# Shaping a nanobody against a Stachybotrys velvet domain

The target is a velvet domain-containing protein from the fungus Stachybotrys. Its binding site consists of strands bearing aromatic and other nonpolar side chains, bordered by loops with several acidic residues.

Target sequence: MPSASIVRQPPHRAPLNAPMSPQPSVELRVRNSQANAYYFCMAVLVDVHGQVIDKGLAGDNMPGGVAGRRSGNRTPITFEFVDLEVGVVCHCAIRIDIYLMDQTGSNLVAQVTTRDIEVCNN

Starting nanobody sequence: EVQLVESGGGLVQPGGSLRLSCAASGVTSDTAIMGWFRQAPGKGREFVATHFSGERFSRTNYADSVKGRFTISRDNAGNSVYLQMNSLRAEDTAVYYCLFISDIVGGRIRIFTYWGQGTQVTVSS

A model of the two together, with the target as the first chain:
Amino acid sequence: MPSASIVRQPPHRAPLNAPMSPQPSVELRVRNSQANAYYFCMAVLVDVHGQVIDKGLAGDNMPGGVAGRRSGNRTPITFEFVDLEVGVVCHCAIRIDIYLMDQTGSNLVAQVTTRDIEVCNN
Amino acid sequence: EVQLVESGGGLVQPGGSLRLSCAASGVTSDTAIMGWFRQAPGKGREFVATHFSGERFSRTNYADSVKGRFTISRDNAGNSVYLQMNSLRAEDTAVYYCLFISDIVGGRIRIFTYWGQGTQVTVSS
Repeated sequence: MPSASIVRQPPHRAPLNAPMSPQPSVELRVRNSQANAYYFCMAVLVDVHGQVIDKGLAGDNMPGGVAGRRSGNRTPITFEFVDLEVGVVCHCAIRIDIYLMDQTGSNLVAQVTTRDIEVCNN
Repeated sequence: EVQLVESGGGLVQPGGSLRLSCAASGVTSDTAIMGWFRQAPGKGREFVATHFSGERFSRTNYADSVKGRFTISRDNAGNSVYLQMNSLRAEDTAVYYCLFISDIVGGRIRIFTYWGQGTQVTVSS
């Protein structure tokens, strides 16, 4: 069973309409035999109740996964974000939904949420 | 309602080149993944290349088996994706399927996946 974790958390406080620093990073650990498959993720902004804040997140929110060096019977697949911005004043978090793509379509295989982020007007 | 039209397949000798095209219609999202999977006889569909287009940034991903030989690109309008295939080998013989994945339809956050009908690429001497 694949497991996902946040490798780099976003900042506790982030600017409105500007790239956050640091950008989050997520790791999915898969069996070595599954490491050649295509994985991608989708980042969405969620409020304190877990409800999606529609169009609240801008930037490259659907990165593909990059396989790293295998470790034992598992291979890390890393999803790096580079330019995410939050476009609303909020107390929120980023939920990352991770998909495996096969001939039946995009299949959700993991879901992780960052720590809370406070986004303030400058 | 997204429709994908593939073209550019054919027969080519080893070491040759082909360029595949895929035009999407009915697209309403500024953010989408387009790309290519392929299916050789008797095998499952395998990943070839993808292009993500976001509001400010784009990214490409390639299967290890095609890195350095294949190049994915996308037109400025974002409705067409291309796969330039160079240094073709017999093992590249497959039906190539265009792929479209959208993260937003009508203001809702949903993943929608669409496939083309495929175009045959045959690499044979």

All structures and binding outcomes here are computed predictions rather than experimental measurements. Residues are numbered sequentially along each chain, without an antibody numbering scheme.

Of the binder's three recognition loops, CDR1 initially meets target F40 and M62, while CDR2 reaches target Y38, D60 and E85. CDR3 lies across target F40, M42, V44, Y99 and M101. Each variant is made from, and compared with, the working design, meaning the best design so far.

## CDR3 and the neighbouring loops

The first variant combines R56E, I109R, I111H and T113N, and its predicted affinity is lower. In the starting design, binder R56 forms a salt bridge with target E85, the two isoleucines cover target M42, V44 and Y99, and binder T113 hydrogen-bonds to target S106. Reversing a charge and making nonpolar contacts polar could both be costly, but the variant cannot be placed reliably, so its contacts are unknown. The starting design stays.

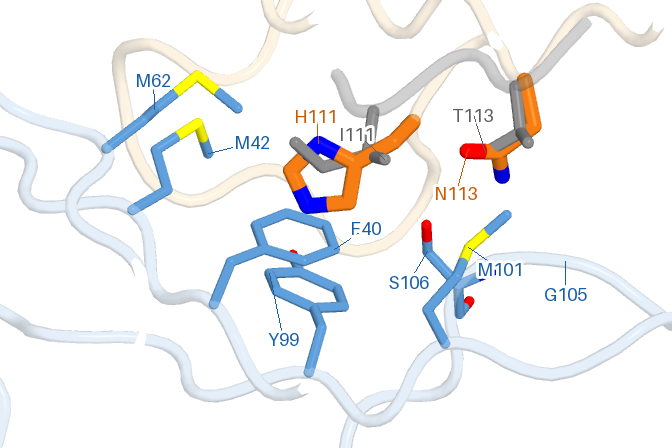
I111H and T113N are laid onto the earlier pose near target M42, Y99 and S106, with old side chains gray, new ones orange and target residues blue. Only one of the repeated predictions is pictured each time, with dashes for its possible hydrogen bonds; the text goes by what most predictions agree on, which may be fewer bonds.

T31D with D103A gives a predicted gain. Binder position 31 has no stable contact before or after. At binder position 103, alanine rests against target M42 as aspartate did, although binder I109 and I111 lose touch with that methionine. Removing a charge from beside a nonpolar side chain plausibly helps, but neither mutation is tested alone. Both enter the working design.

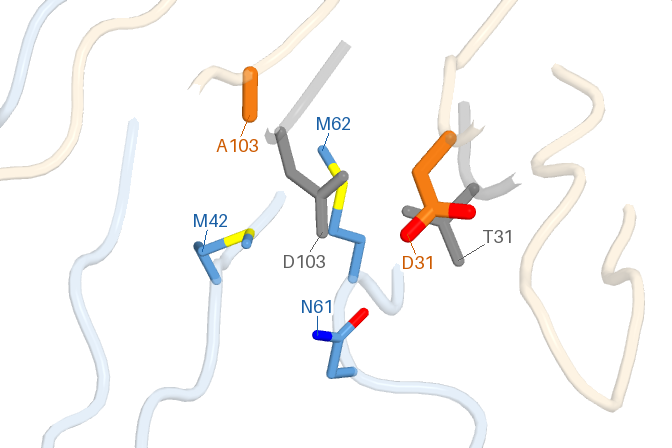
D103A and T31D are shown with target M42, N61 and M62.

Together, F52V, R59A, G106P and T113R are predicted to weaken binding greatly and are dropped. Beforehand, binder F52 lies against target D60 and M62, binder R59 pairs with that same aspartate, and binder G106 grazes target V52. Binder T113 fits against target M101, G105 and S106, where arginine may be too long. No dependable pose emerges to test that idea.

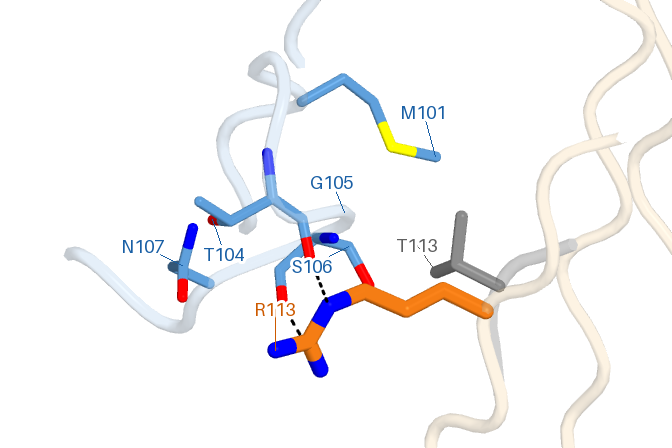
T113R is shown with target M101, G105 and S106.

L99I alone raises predicted affinity and is carried forward. Both side chains at this CDR3 position touch target M101, so the contacts do not explain the gain. Isoleucine branches closer to the backbone, which may improve the fit or steady the base of the loop.

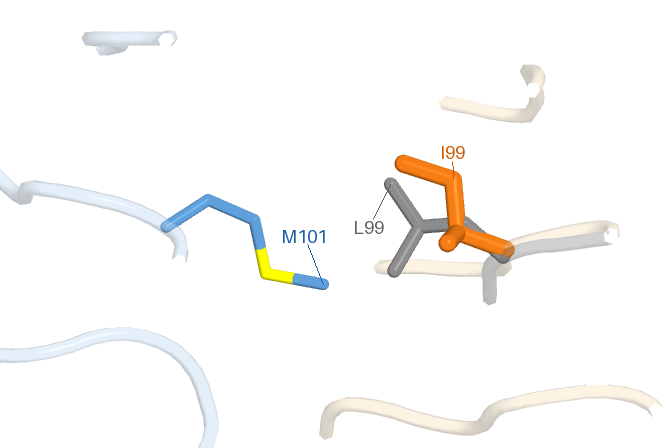
L99I is shown beside target M101.

Pairing I101H with I109F brings a large predicted loss. In the working design, binder I101 sits against target F40 and M101, and binder I109 against target V44. A polar imidazole may suit the first patch poorly, and a phenyl ring may crowd the second, though the variant's placement is too uncertain to tell. Both isoleucines stay.

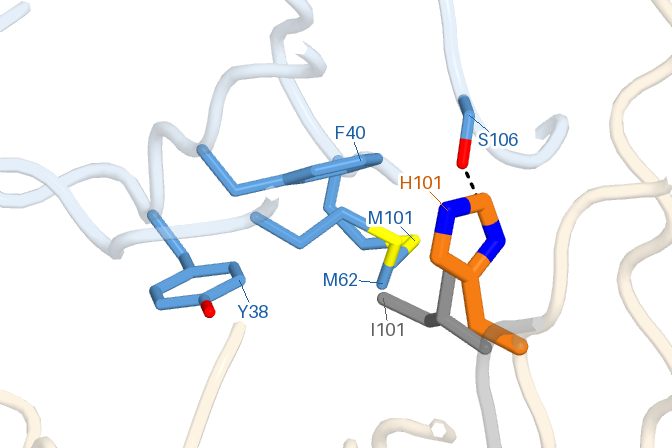
I101H is shown among target Y38, F40, M62 and M101.

## CDR2 and the target's aromatic residues

With T50N alone, predicted affinity is much lower, so threonine stays. Both residues touch target Y38 and hydrogen-bond to it. Elsewhere, binder W115 gains a hydrogen bond to the backbone of target Q103, but binder F37, A103 and V105 lose contact with target Y38, M62 and V44, respectively. Accommodating asparagine may shift the binder, so preserving a local hydrogen bond does not guarantee preserving the interface.

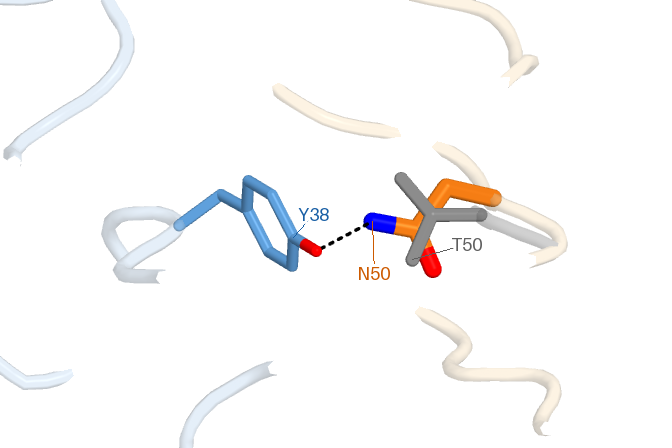
T50N is shown beside target Y38.

The combination F52L, R56L, S102G and I111V produces a large predicted loss and is set aside. Binder L52 only brushes target D60, M62 and P63, and binder L56 gives up the salt bridge to target E85. Binder V111 still meets target F40 and Y99, while binder position 102 has no stable contact either way. Binder A103 and V105 also lose target M62 and V44, suggesting a generally looser fit.

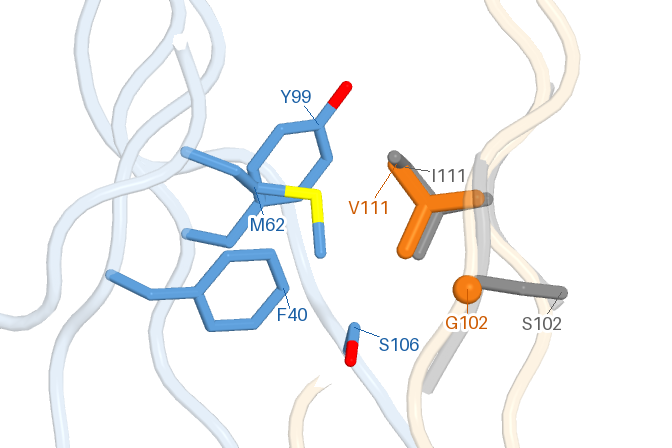
I111V and S102G are shown with target F40, M62 and Y99.

## CDR3 along the target's strands

On its own, I109R is predicted to weaken binding and is not kept. Arginine retains isoleucine's contact with target V44, reaches target M42 and forms a salt bridge with target D97. However, it also approaches the positive target R95, and binder A103 and V105 lose target M62 and V44. Repulsion and lost packing may outweigh the new charge pair.

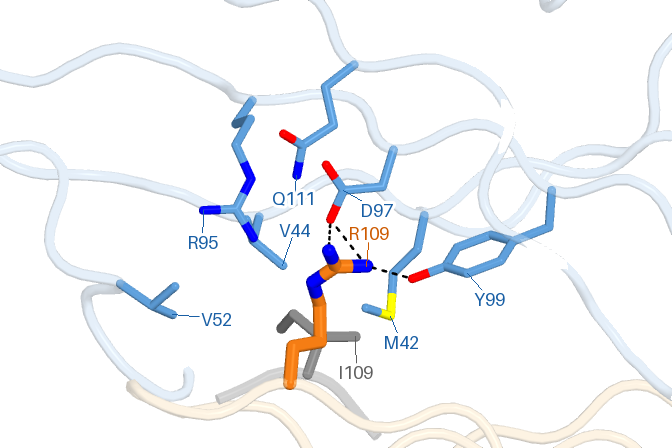
I109R is shown with target M42, V44, R95 and D97.

S102G with I109V leaves predicted affinity essentially unchanged. Binder position 102 still has no lasting partner, and valine touches target V44 just as isoleucine does. A smaller nonpolar side chain therefore seems sufficient at binder position 109. The working design stays as it is.

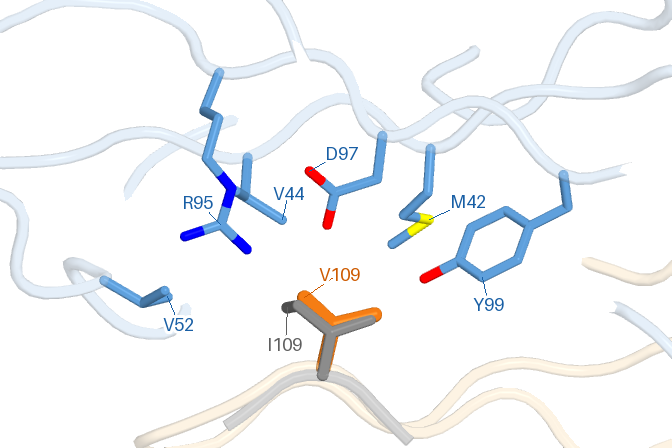
I109V is shown near target M42, V44 and Y99.

A large predicted loss follows from I101G, G106F, I111F and T113V, and none is kept. The variant has no trustworthy pose, so only the old contacts offer clues. Glycine removes the side chain lying on target F40 and M101, and valine lacks threonine's hydroxyl for bonding to target S106. The phenylalanines add bulk where binder G106 skims target V52 and D54 and where binder I111 meets target F40 and Y99.

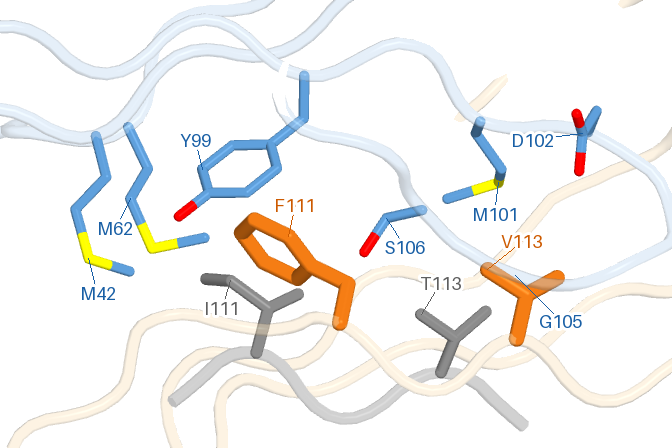
I111F and T113V are shown with target Y99, M101 and S106.

A103M and I111M together lower predicted affinity sharply and are discarded. Binder M111 keeps the contacts with target F40 and Y99. Binder M103 touches target M42 but loses alanine's contact with target M62, and binder V105 leaves target V44. Longer, more flexible side chains may keep CDR3 from settling closely, even though they are nonpolar.

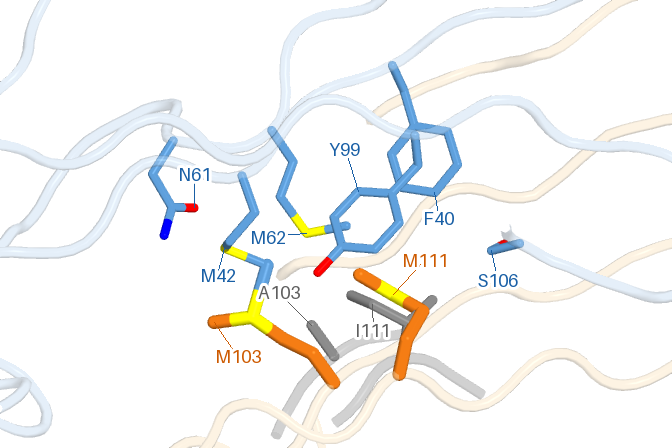
I111M and A103M are shown with target F40, M42, M62 and Y99.

## The acidic loops and the adjoining nonpolar patch

F52L with A103G is predicted to weaken binding greatly, and neither is retained. Binder L52 keeps target M62 but loses target D60, while binder G103 only grazes target M42 and M62. Binder V105 loses target V44, although the binder's framework N61 gains contact with target Y38 and G64. Alanine's methyl group may fill a useful space beside the methionines, but its effect cannot be separated from that of F52L.

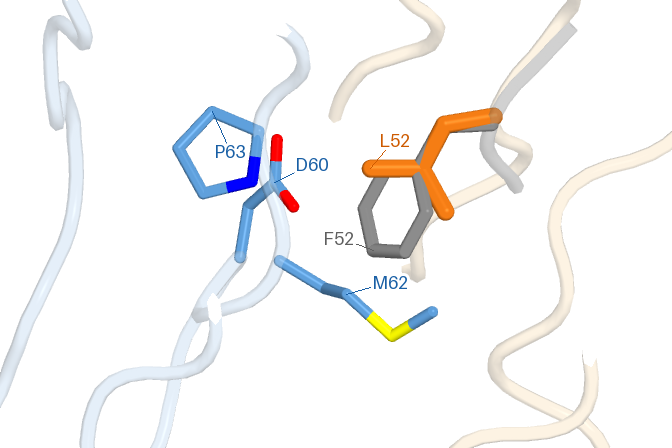
F52L is shown with target D60, M62 and P63.

Changing CDR2 through T50S, F52P, R56Y and F57Y makes no appreciable difference to predicted affinity, so the working design stands. Serine preserves threonine's packing and hydrogen bond with target Y38. Proline makes only glancing contact with target D60, and neither tyrosine finds a stable partner, removing the salt bridge to target E85 and packing against target V82 and D83. The contacts do not explain this tolerance, but it cautions against blaming earlier losses on binder positions 52 or 56 alone.

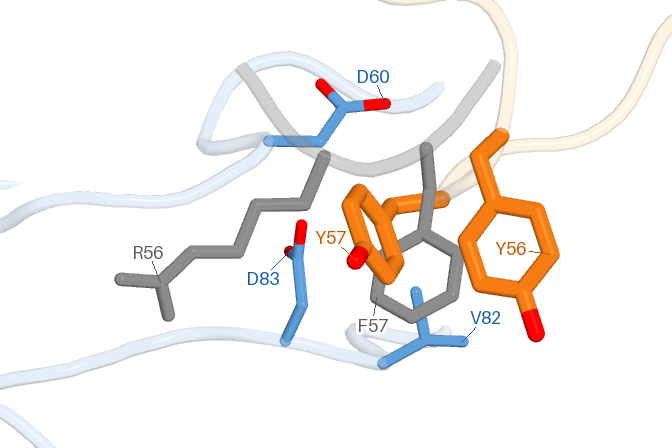
R56Y and F57Y are shown near target D60, V82 and D83, with the old binder laid onto the new pose.

Predicted affinity is far lower with D31H, R56Y, R59Y and I101E, which are all dropped. Binder H31 brushes target N61 and M62, and binder Y56 trades the salt bridge for contacts with target D60 and D83. Binder Y59 keeps target P63 but loses the hydrogen bond to the backbone of target E80, while binder T50 loses its bond to target Y38. Binder E101 gains a hydrogen bond to target S106, yet places a charge against target F40 and M101, a plausible cost.

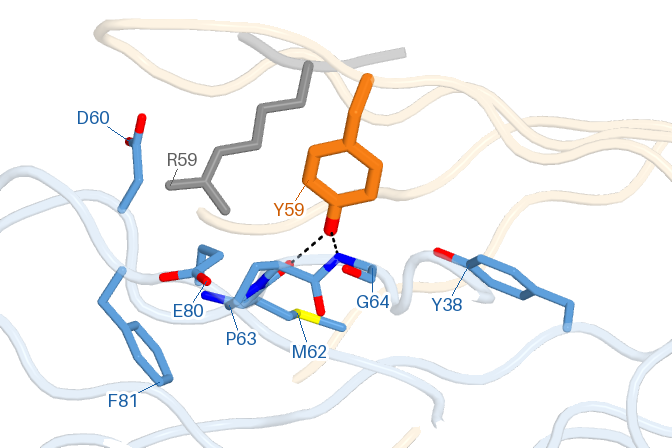
R59Y is shown with target D60, P63 and E80.

The variant carrying D31E, T50I, I101M and T113W shows a large predicted loss and is not adopted. Binder position 31 still lacks a stable contact, and binder I50 touches target Y38 without the hydrogen bond. The new methionine keeps target F40 but exchanges target M101 for target M62. Tryptophan reaches target F40 and still bonds to target S106, though no longer to its backbone. Binder I33 loses target F40, suggesting that the added bulk disturbs neighbouring contacts.

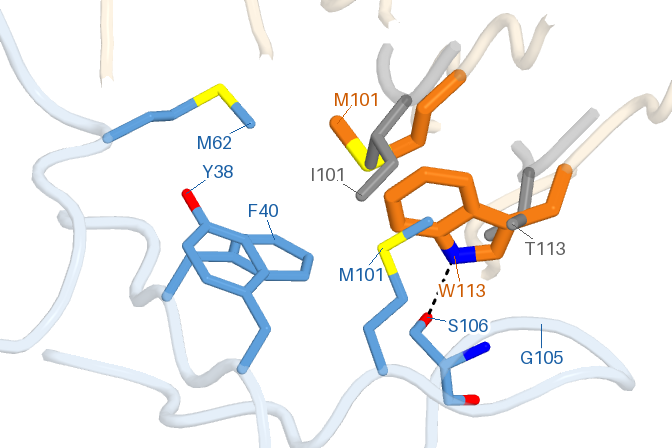
T113W and I101M are shown with target F40, M62, M101 and S106.

## The CDR2 and CDR3 edges

A32T, G54N, E55D and I109V together are predicted to strengthen binding, and all join the working design. Binder N54 hydrogen-bonds to the backbone of target G59, where glycine had no stable contact. Binder positions 32 and 55 remain without steady partners, and binder V109 keeps target V44. The new hydrogen bond is a reasonable explanation, although no variant isolates it.

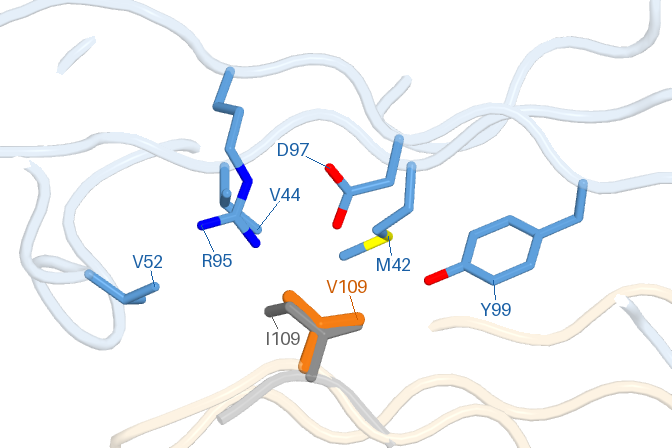
I109V is shown with target V44, R95 and D97.

V109Q alone results in a predicted loss, so valine stays. Glutamine gives up target V44 for a hydrogen bond to target D97, and binder V105 also loses target V44. As with arginine here, a new polar interaction seems not to repay the lost nonpolar packing.

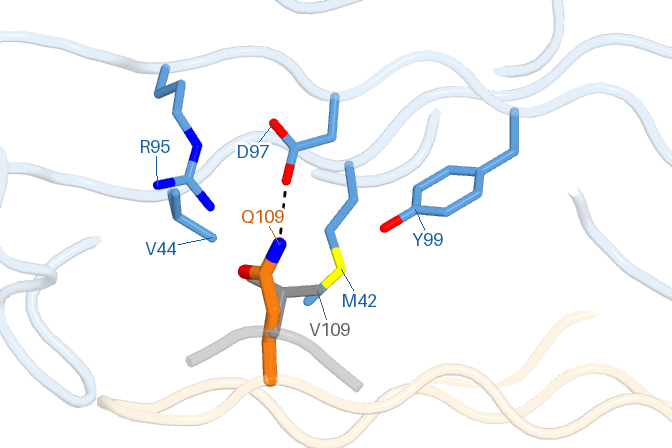
V109Q is shown with target V44, R95 and D97.

## What this target wants from a binder

The best design overall carries T31D, A32T, G54N, E55D, L99I, D103A and I109V. Its predicted affinity is much higher than that of the starting nanobody, and its interface is modelled with confidence.

Final nanobody sequence: EVQLVESGGGLVQPGGSLRLSCAASGVTSDDTIMGWFRQAPGKGREFVATHFSNDRFSRTNYADSVKGRFTISRDNAGNSVYLQMNSLRAEDTAVYYCIFISAIVGGRVRIFTYWGQGTQVTVSS

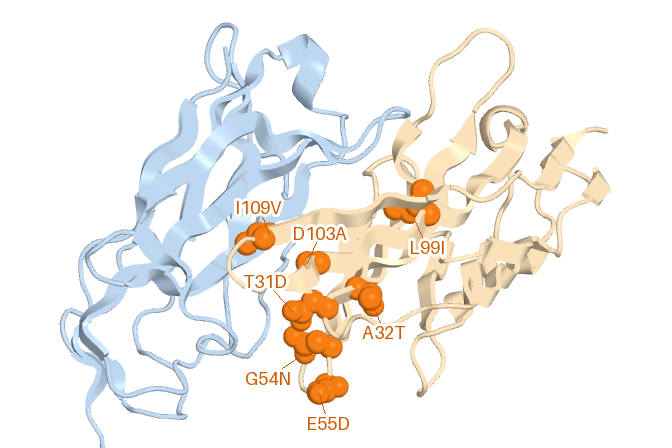
The whole final complex is shown with the target pale blue, the binder pale orange and side chains that differ from the start as orange spheres.

The predictions favor compact nonpolar CDR3 side chains over the target's strands. Binder I99, I101 and I111 cover target F40, Y99 and M101, binder A103 meets target M42 and M62, and binder V105 and V109 share target V44. Single mutations support isoleucine over leucine at binder position 99, and valine or isoleucine over glutamine or arginine at 109. The preferences at binder positions 101, 103 and 111 rest on combined mutations and are less certain.

Around this patch, the predictions favor small hydrogen-bonding residues: threonine or perhaps serine at binder position 50 for target Y38, threonine at 113 for target S106, and possibly asparagine at 54 for the backbone of target G59. The binder's framework aromatics F37, F47 and W115 add packing around target Y38 and M101, though they are never varied. Binder R56 and R59 complement target E85 and D60, but the R56 salt bridge appears dispensable in at least one combination.

The changes to avoid, by these predictions, are asparagine at binder position 50, charge or extra bulk against the nonpolar patch, and new polar bonds that come at the expense of packing around target V44 and M62.